# Shaping a nanobody against HPr

Our target was the phosphocarrier protein HPr from Bacillota.

Target sequence: MIEKTVKIENELGLHARPAALFVRECSKYKSEIYLKKNDFQINAKSIMGIMAMGISEGDEVEIIVDGPDEERAMSEIVKVLEEL

Starting nanobody, numbered sequentially along its chain: QVQLQESGGGLVQPGGSLRLSCAASGRITSNNAMSWFRQAPGKEREFVAVATASGGRTFYADSVQGRFTVSRDDAKNTVYLQMNSLKPEDTAVYYCAIFDILKAPGEYEYWGQGTQVTVSS

Structure prediction before any mutation:
């Protein structure tokens, strides 16, 4: 299991299209992937979870990845978050 | 193992209001989120609103923000959608759904049968 805190730099945050792109990337990996903000945790492969979290530009979120491909998954999903 | 029953749909004039209810029964997880979707004739089903059991978080589609309010009565496992300032484009079948925010898609996902809302003069 690996954990990393990132700041959301995308001006739209993780809503609508950015959320869908992020969920699609997370779904490629066998690892379990969670996002956590202010003690609220959701499954990052769930579009509904992402939307309920309400992630805006400037928010800091913790990414939690646990599984056989966790290192690749973490590396790639962080890149996706930076490129949104 | 979860059953959802929507109610409260009907015919209403533009500018009017309706309140939808959805009662859930069965195995309800503590990390559930209850949500509303809608589907107009010839269109894809679209997200309307969501409310989480834990933390009381809510989120709305842009098209309904400021007009619709989602709320929950957790003692009754019931979610509500208060719809104000209704417009003809709000006409759709409204579906209730329940998900678990910690589970993968499909592991805990249940849908109601829907209730018709029609907004016309």
């Amino acid at each position: 299991m690996i954990e990393k805190t990132v700041k959301i730099e995308n001006e739209l945050g993780l809503h609508a299209r950015p959320a869908a792109l992020f969920v699609r990337e997370c779904s490629k990996y066998k690892s379990e992937i969670y996002l956590k903000k202010n003690d609220f945790q959701i499954n990052a492969k769930s579009i509904m979870g992402i939307m309920a979290m309400g992630i805006s530009e400037g928010d800091e979120v913790e990414i939690i990845v646990d599984g056989p491909d966790e290192e690749r998954a973490m590396s790639e999903i962080v890149k996706v978050l930076e490129e949104l | 193992q979860v059953q959802l029953q929507e109610s409260g749909g009907g015919l209403v004039q533009p500018g009017g209001s309706l309140r939808l209810s959805c009662a859930a029964s069965g195995r309800i997880t503590s990390n559930n989120a209850m949500s509303w979707f809608r589907q107009a004739p010839g269109k894809e089903r679209e997200f309307v609103a969501v409310a989480t059991a834990s933390g009381g978080r809510t989120f709305y589609a842009d098209s309904v923000q400021g007009r619709f309010t989602v709320s929950r009565d957790d003692a009754k496992n019931t979610v509500y959608l208060q719809m104000n300032s209704l417009k003809p484009e709000d006409t759709a079948v409204y579906y209730c759904a329940i998900f678990d925010i910690l589970k993968a898609p499909g592991e805990y996902e249940y849908w109601g049968q829907g209730t018709q809302v029609t907004v016309s003069s």

Every statement about binding here rests on computed assessments of predicted structures, and nothing was measured.

## CDR2 and CDR3

We began with F59->L + L102->Y, and predicted binding was much weaker than for the starting nanobody, our first template. In CDR2, F59 had rested against target H15 and M51. In CDR3, L102 had touched target Q41, its backbone hydrogen-bonded to target N43. The variant could not be placed reliably, so its contacts were unknown.

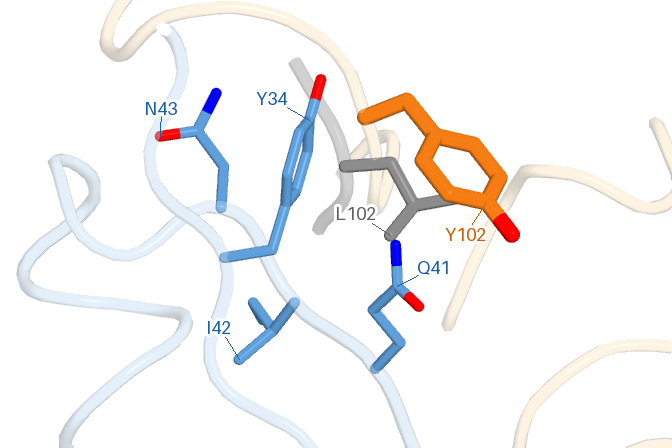
L102->Y beside target Y34, Q41 and N43, with the old side chain gray, the new one orange and target residues blue. The close-ups each come from a single predicted structure, whose polar contacts are dashed; the description keeps to bonds found in a majority of the models.

Next came T52->N + F59->L, expected to be a weaker binder than the template. T52 had leaned on target F40, and again no dependable pose emerged. Both designs so far shared leucine at 59, which made it a suspect, although neither tested it alone.

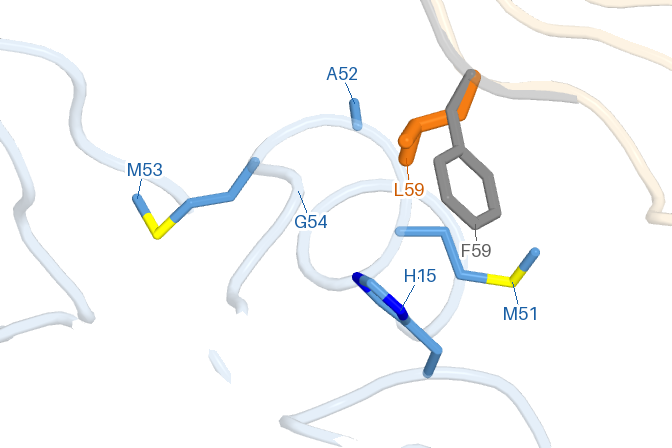
F59->L near target H15, M51 and A52, with the variant laid onto the template's pose.

V50->F, alone in CDR2, made the nanobody less likely to bind, by the model. The valine had sat against A52 in a target helix. Perhaps a ring was hard to accommodate among this template's side chains, but the pose was too uncertain to tell.

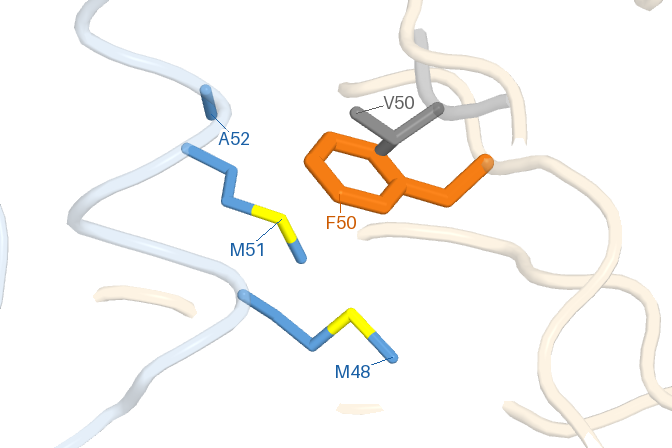
V50->F with target M48, M51 and A52.

With F59->T, predicted binding was stronger, and this design became the template. Threonine gave up the ring's contact with target H15, stayed against target M51, and hydrogen-bonded to the target backbone at M51 and A52. Its hydroxyl, which phenylalanine and leucine lack, probably suited these exposed backbone groups.

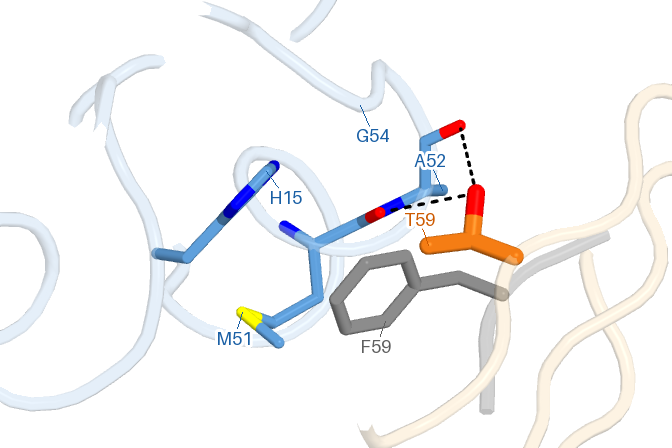
F59->T with target H15, M51 and A52.

R57->M, also in CDR2, left predicted binding about the same, so the template kept arginine. Methionine removed a positive charge near target K37 and still touched target F40, but lost contact with target M53. Either the repulsion mattered little, or the changes may have cancelled.

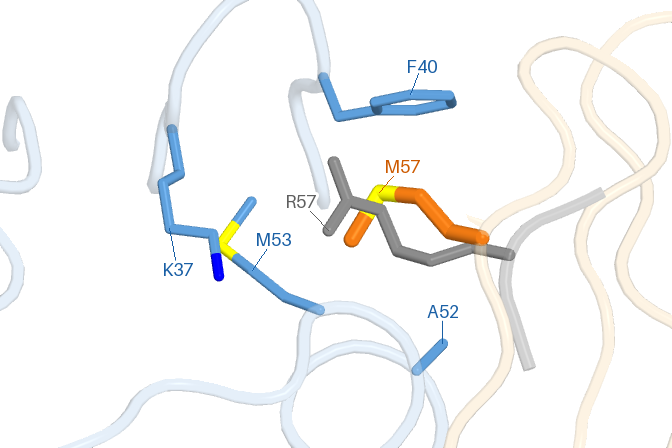
R57->M among target K37, F40 and M53.

## CDR3 and the target from Q41 to G49

The design with F99->Y + P105->S was expected to be a much weaker binder. F99 had covered target M48 and G49, while P105 had lain along target loop residues K45 and S46. An added hydroxyl might be unwelcome on that nonpolar helical patch, but without a trustworthy pose or separate tests, neither edit could be blamed.

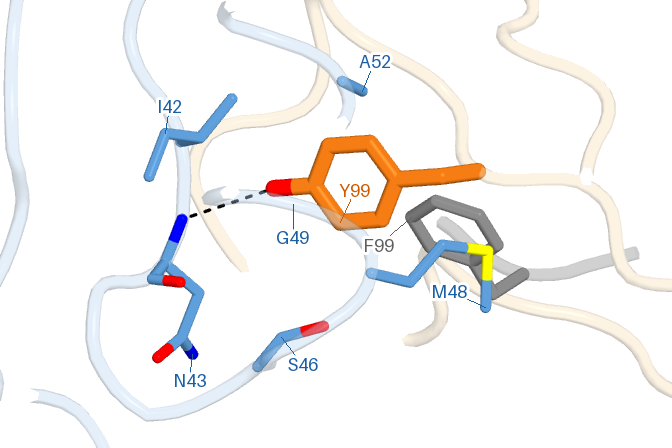
F99->Y near target S46, M48 and G49.

A33->G + P105->E made predicted binding much stronger, and both edits entered the template. Position 33, in CDR1, had no lasting target contact before or after. E105 formed a backbone-to-backbone hydrogen bond with target K45 and also bonded to the backbone of target I47. Proline has no amide hydrogen to donate, so replacing it plausibly helped, though the glycine may have contributed indirectly.

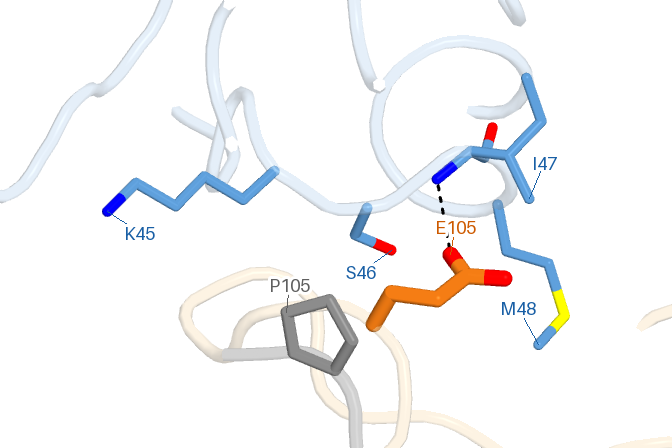
P105->E alongside target K45, S46 and I47.

After F99->L + L102->A, the nanobody was far less likely to bind than this new template, by the model. L99 still met target M48, but A102 only grazed target N43, losing the hydrogen bond there and the contact with target Q41. Both side chains had shrunk, which may have loosened CDR3's fit.

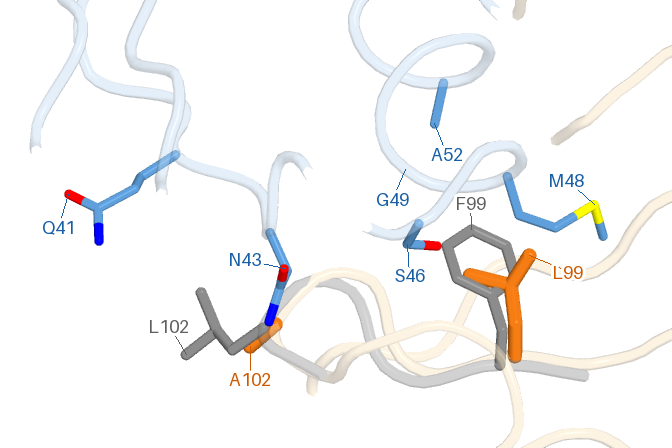
F99->L + L102->A with target Q41, N43 and M48.

F99->L + L102->Q also gave much weaker predicted binding. No reliable pose showed whether the contacts with target M48, Q41 and N43 survived. A longer, polar residue at 102 did not rescue the design, raising suspicion about the shared loss of the ring at 99.

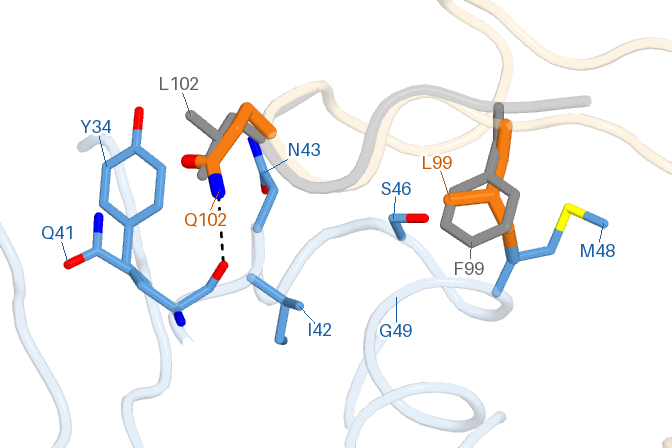
F99->L + L102->Q with target Q41, N43, M48 and G49.

## Around target F40, M48 and A52

Back in CDR2, V50->F + T52->A was expected to be a stronger binder, and it became the template. F50 spanned target A52 and F40, while the binder's new A52 only brushed F40. Elsewhere, binder F37 gained contact with target M51 and binder T59 with target A52, while binder E109 left target M48.

Recall that V50->F alone had weakened predicted binding. Trimming position 52 may have made room for the ring, but the template had also changed in between, including at 59.

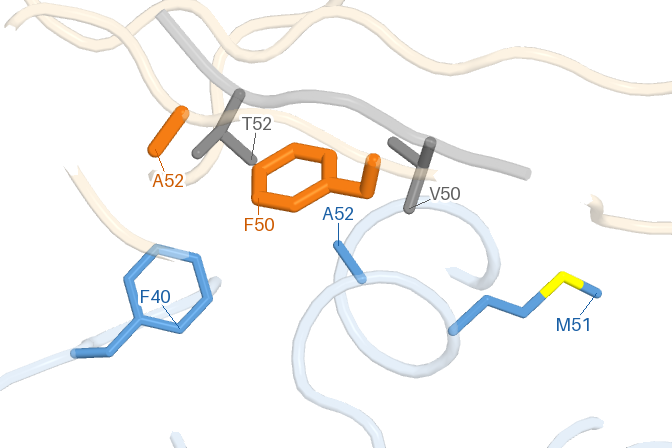
V50->F + T52->A facing target F40, M51 and A52.

A97->V, at the base of CDR3, made no appreciable difference to predicted binding and was not kept. Both side chains only skimmed target M48, so the extra bulk apparently found nothing to grip.

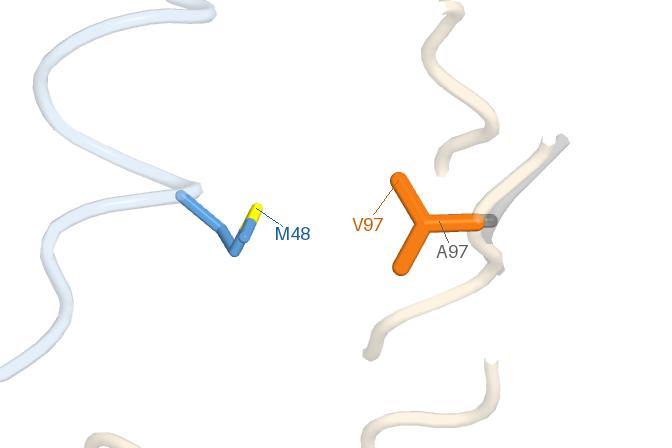
A97->V beside target M48.

With R57->S + A104->S, predicted binding became much weaker. R57 had lain against target F40 and hydrogen-bonded to the backbone of target K37, despite their like charges. A104, in CDR3, had lightly touched target N43, K45 and S46. Serine may have lacked arginine's reach, though the variant's placement was uncertain.

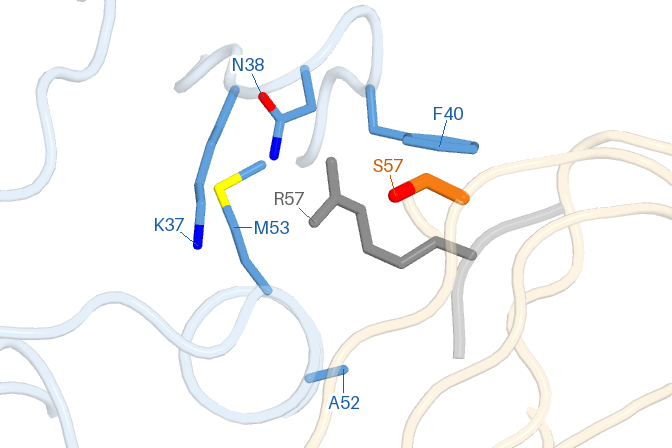
R57->S near target K37, N38 and F40.

F50->V + K103->T produced a design far less likely to bind, by the model, and no convincing pose. K103 had only marginal contact with target N43 and S46. Removing the ring that bridged target F40 and A52 seemed the likelier cause, especially with binder position 52 already shortened.

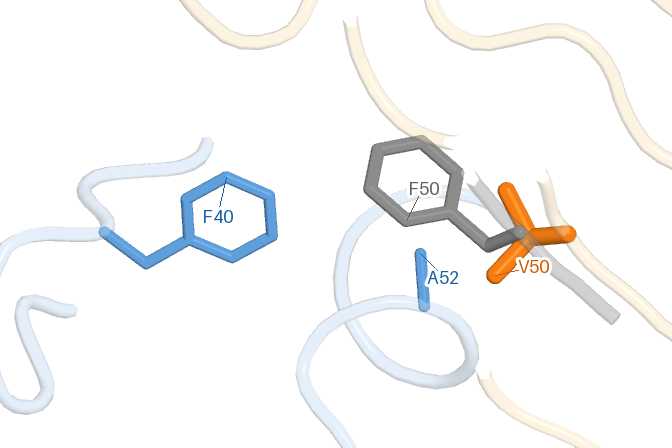
F50->V facing target F40 and A52.

For F50->M + A97->D, predicted binding was much weaker. M50 lay against target M48, M51 and A52 but missed F40. Despite some new contacts elsewhere, binder R57 also left target F40, binder F37 left target M51, and binder T59 lost its hydrogen bond. D97 put a charge near nonpolar target M48, another possible cost.

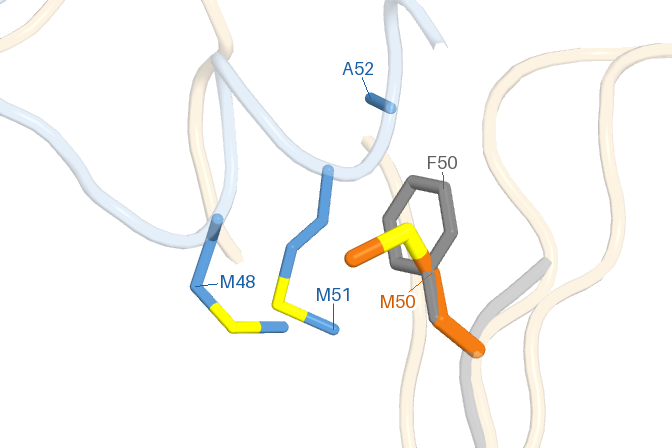
F50->M with target M48, M51 and A52, the old binder laid onto the new pose.

T59->E + F99->L was expected to be a much weaker binder, with no settled pose. Glutamate could not readily donate a hydrogen bond to the backbone of target A52 as threonine could. Leucine again removed the ring over target M48 and G49, so either edit might have been responsible.

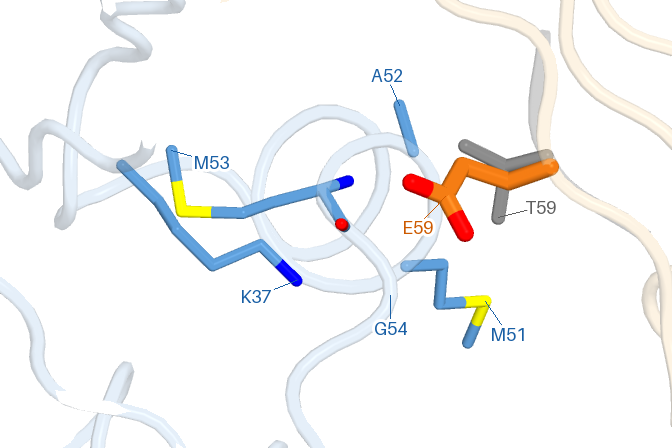
T59->E near target K37, M51 and A52, with the variant laid onto the template's pose.

## The target's K45 loop and neighboring strand

A104->G removed just a methyl group, yet predicted binding was much weaker. Both residues made only glancing contact with target N43, K45 and S46, so the contacts did not explain it. Glycine may have made CDR3 too flexible.

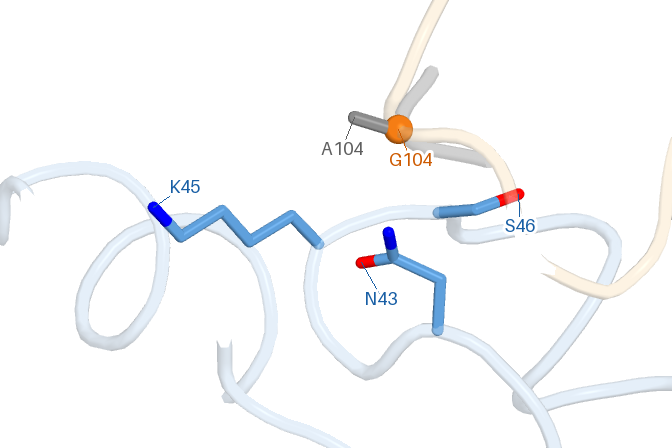
A104->G beside target N43, K45 and S46.

A52->S + E105->A left the nanobody less likely to bind, by the model. S52 lost the faint contact with target F40. A105 kept the backbone bond to target K45 but lost the bond to target I47, suggesting that glutamate offered something beyond replacing proline. Binder R57 no longer sat near the charge of target K37, which evidently did not compensate.

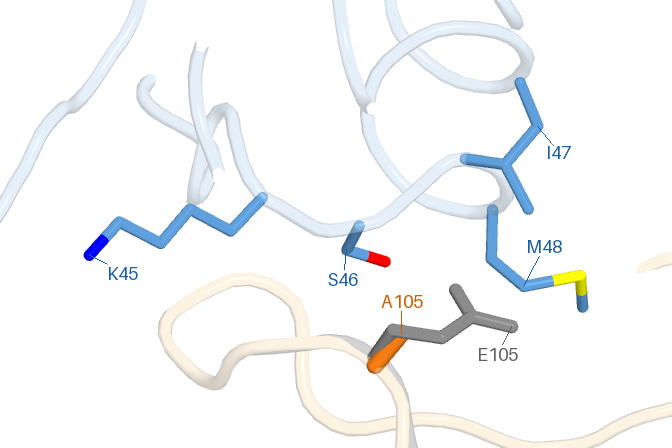
E105->A alongside target K45, S46 and I47.

With R57->N + L102->F, predicted binding was much weaker. F102 preserved the contacts with target Q41 and N43. N57, however, lost the hydrogen bond to target K37 and scarcely reached target F40, while binder F37 parted from target M51. That pointed toward position 57, without clearing the other edit.

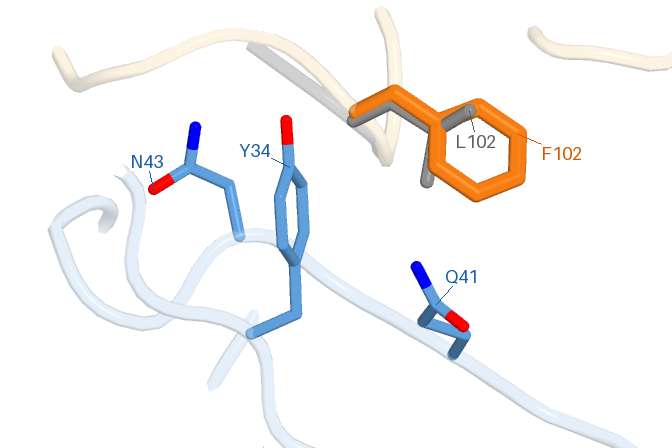
L102->F beside target Y34, Q41 and N43.

## The whole interface

The best design carried A33->G + V50->F + T52->A + F59->T + P105->E. It had a confidently modelled interface and was expected to be a much stronger binder than the starting nanobody.

Its sequence: QVQLQESGGGLVQPGGSLRLSCAASGRITSNNGMSWFRQAPGKEREFVAFAAASGGRTTYADSVQGRFTVSRDDAKNTVYLQMNSLKPEDTAVYYCAIFDILKAEGEYEYWGQGTQVTVSS

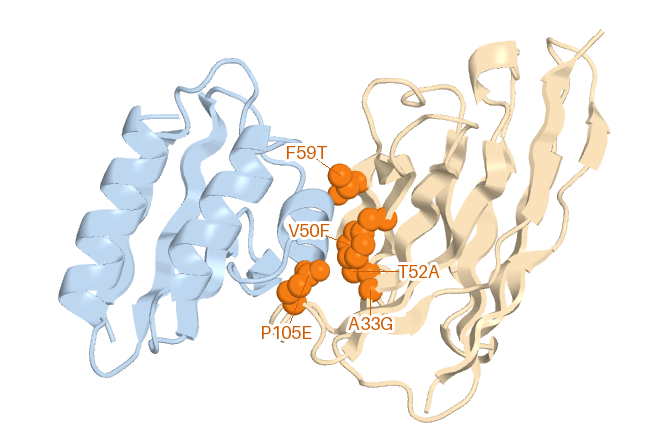
The final complex, with the target pale blue, the binder pale orange and side chains that differ from the start as orange spheres.

So what did HPr want from a binder? The predictions favored aromatic cover for its helical patch from M48 to A52, supplied by binder F50, F99 and framework residues F37, F47 and W111. F50 also reached target F40, and was favored alongside a small residue at 52 and threonine at 59.

Around that patch, the predictions favored hydrogen bonds to the target backbone, from a small hydroxyl-bearing residue at 59 and glutamate at 105. Nonpolar binder I101 and L102 held the target strand from F40 to N43. Position 57 appeared to need length more than charge, since methionine matched arginine where tested.

The clearest thing to avoid was glycine at 104. Designs that replaced F99 or L102, shortened R57 to serine or asparagine, or put a charge at 97 also had much weaker predicted binding, although each of those edits came paired with another.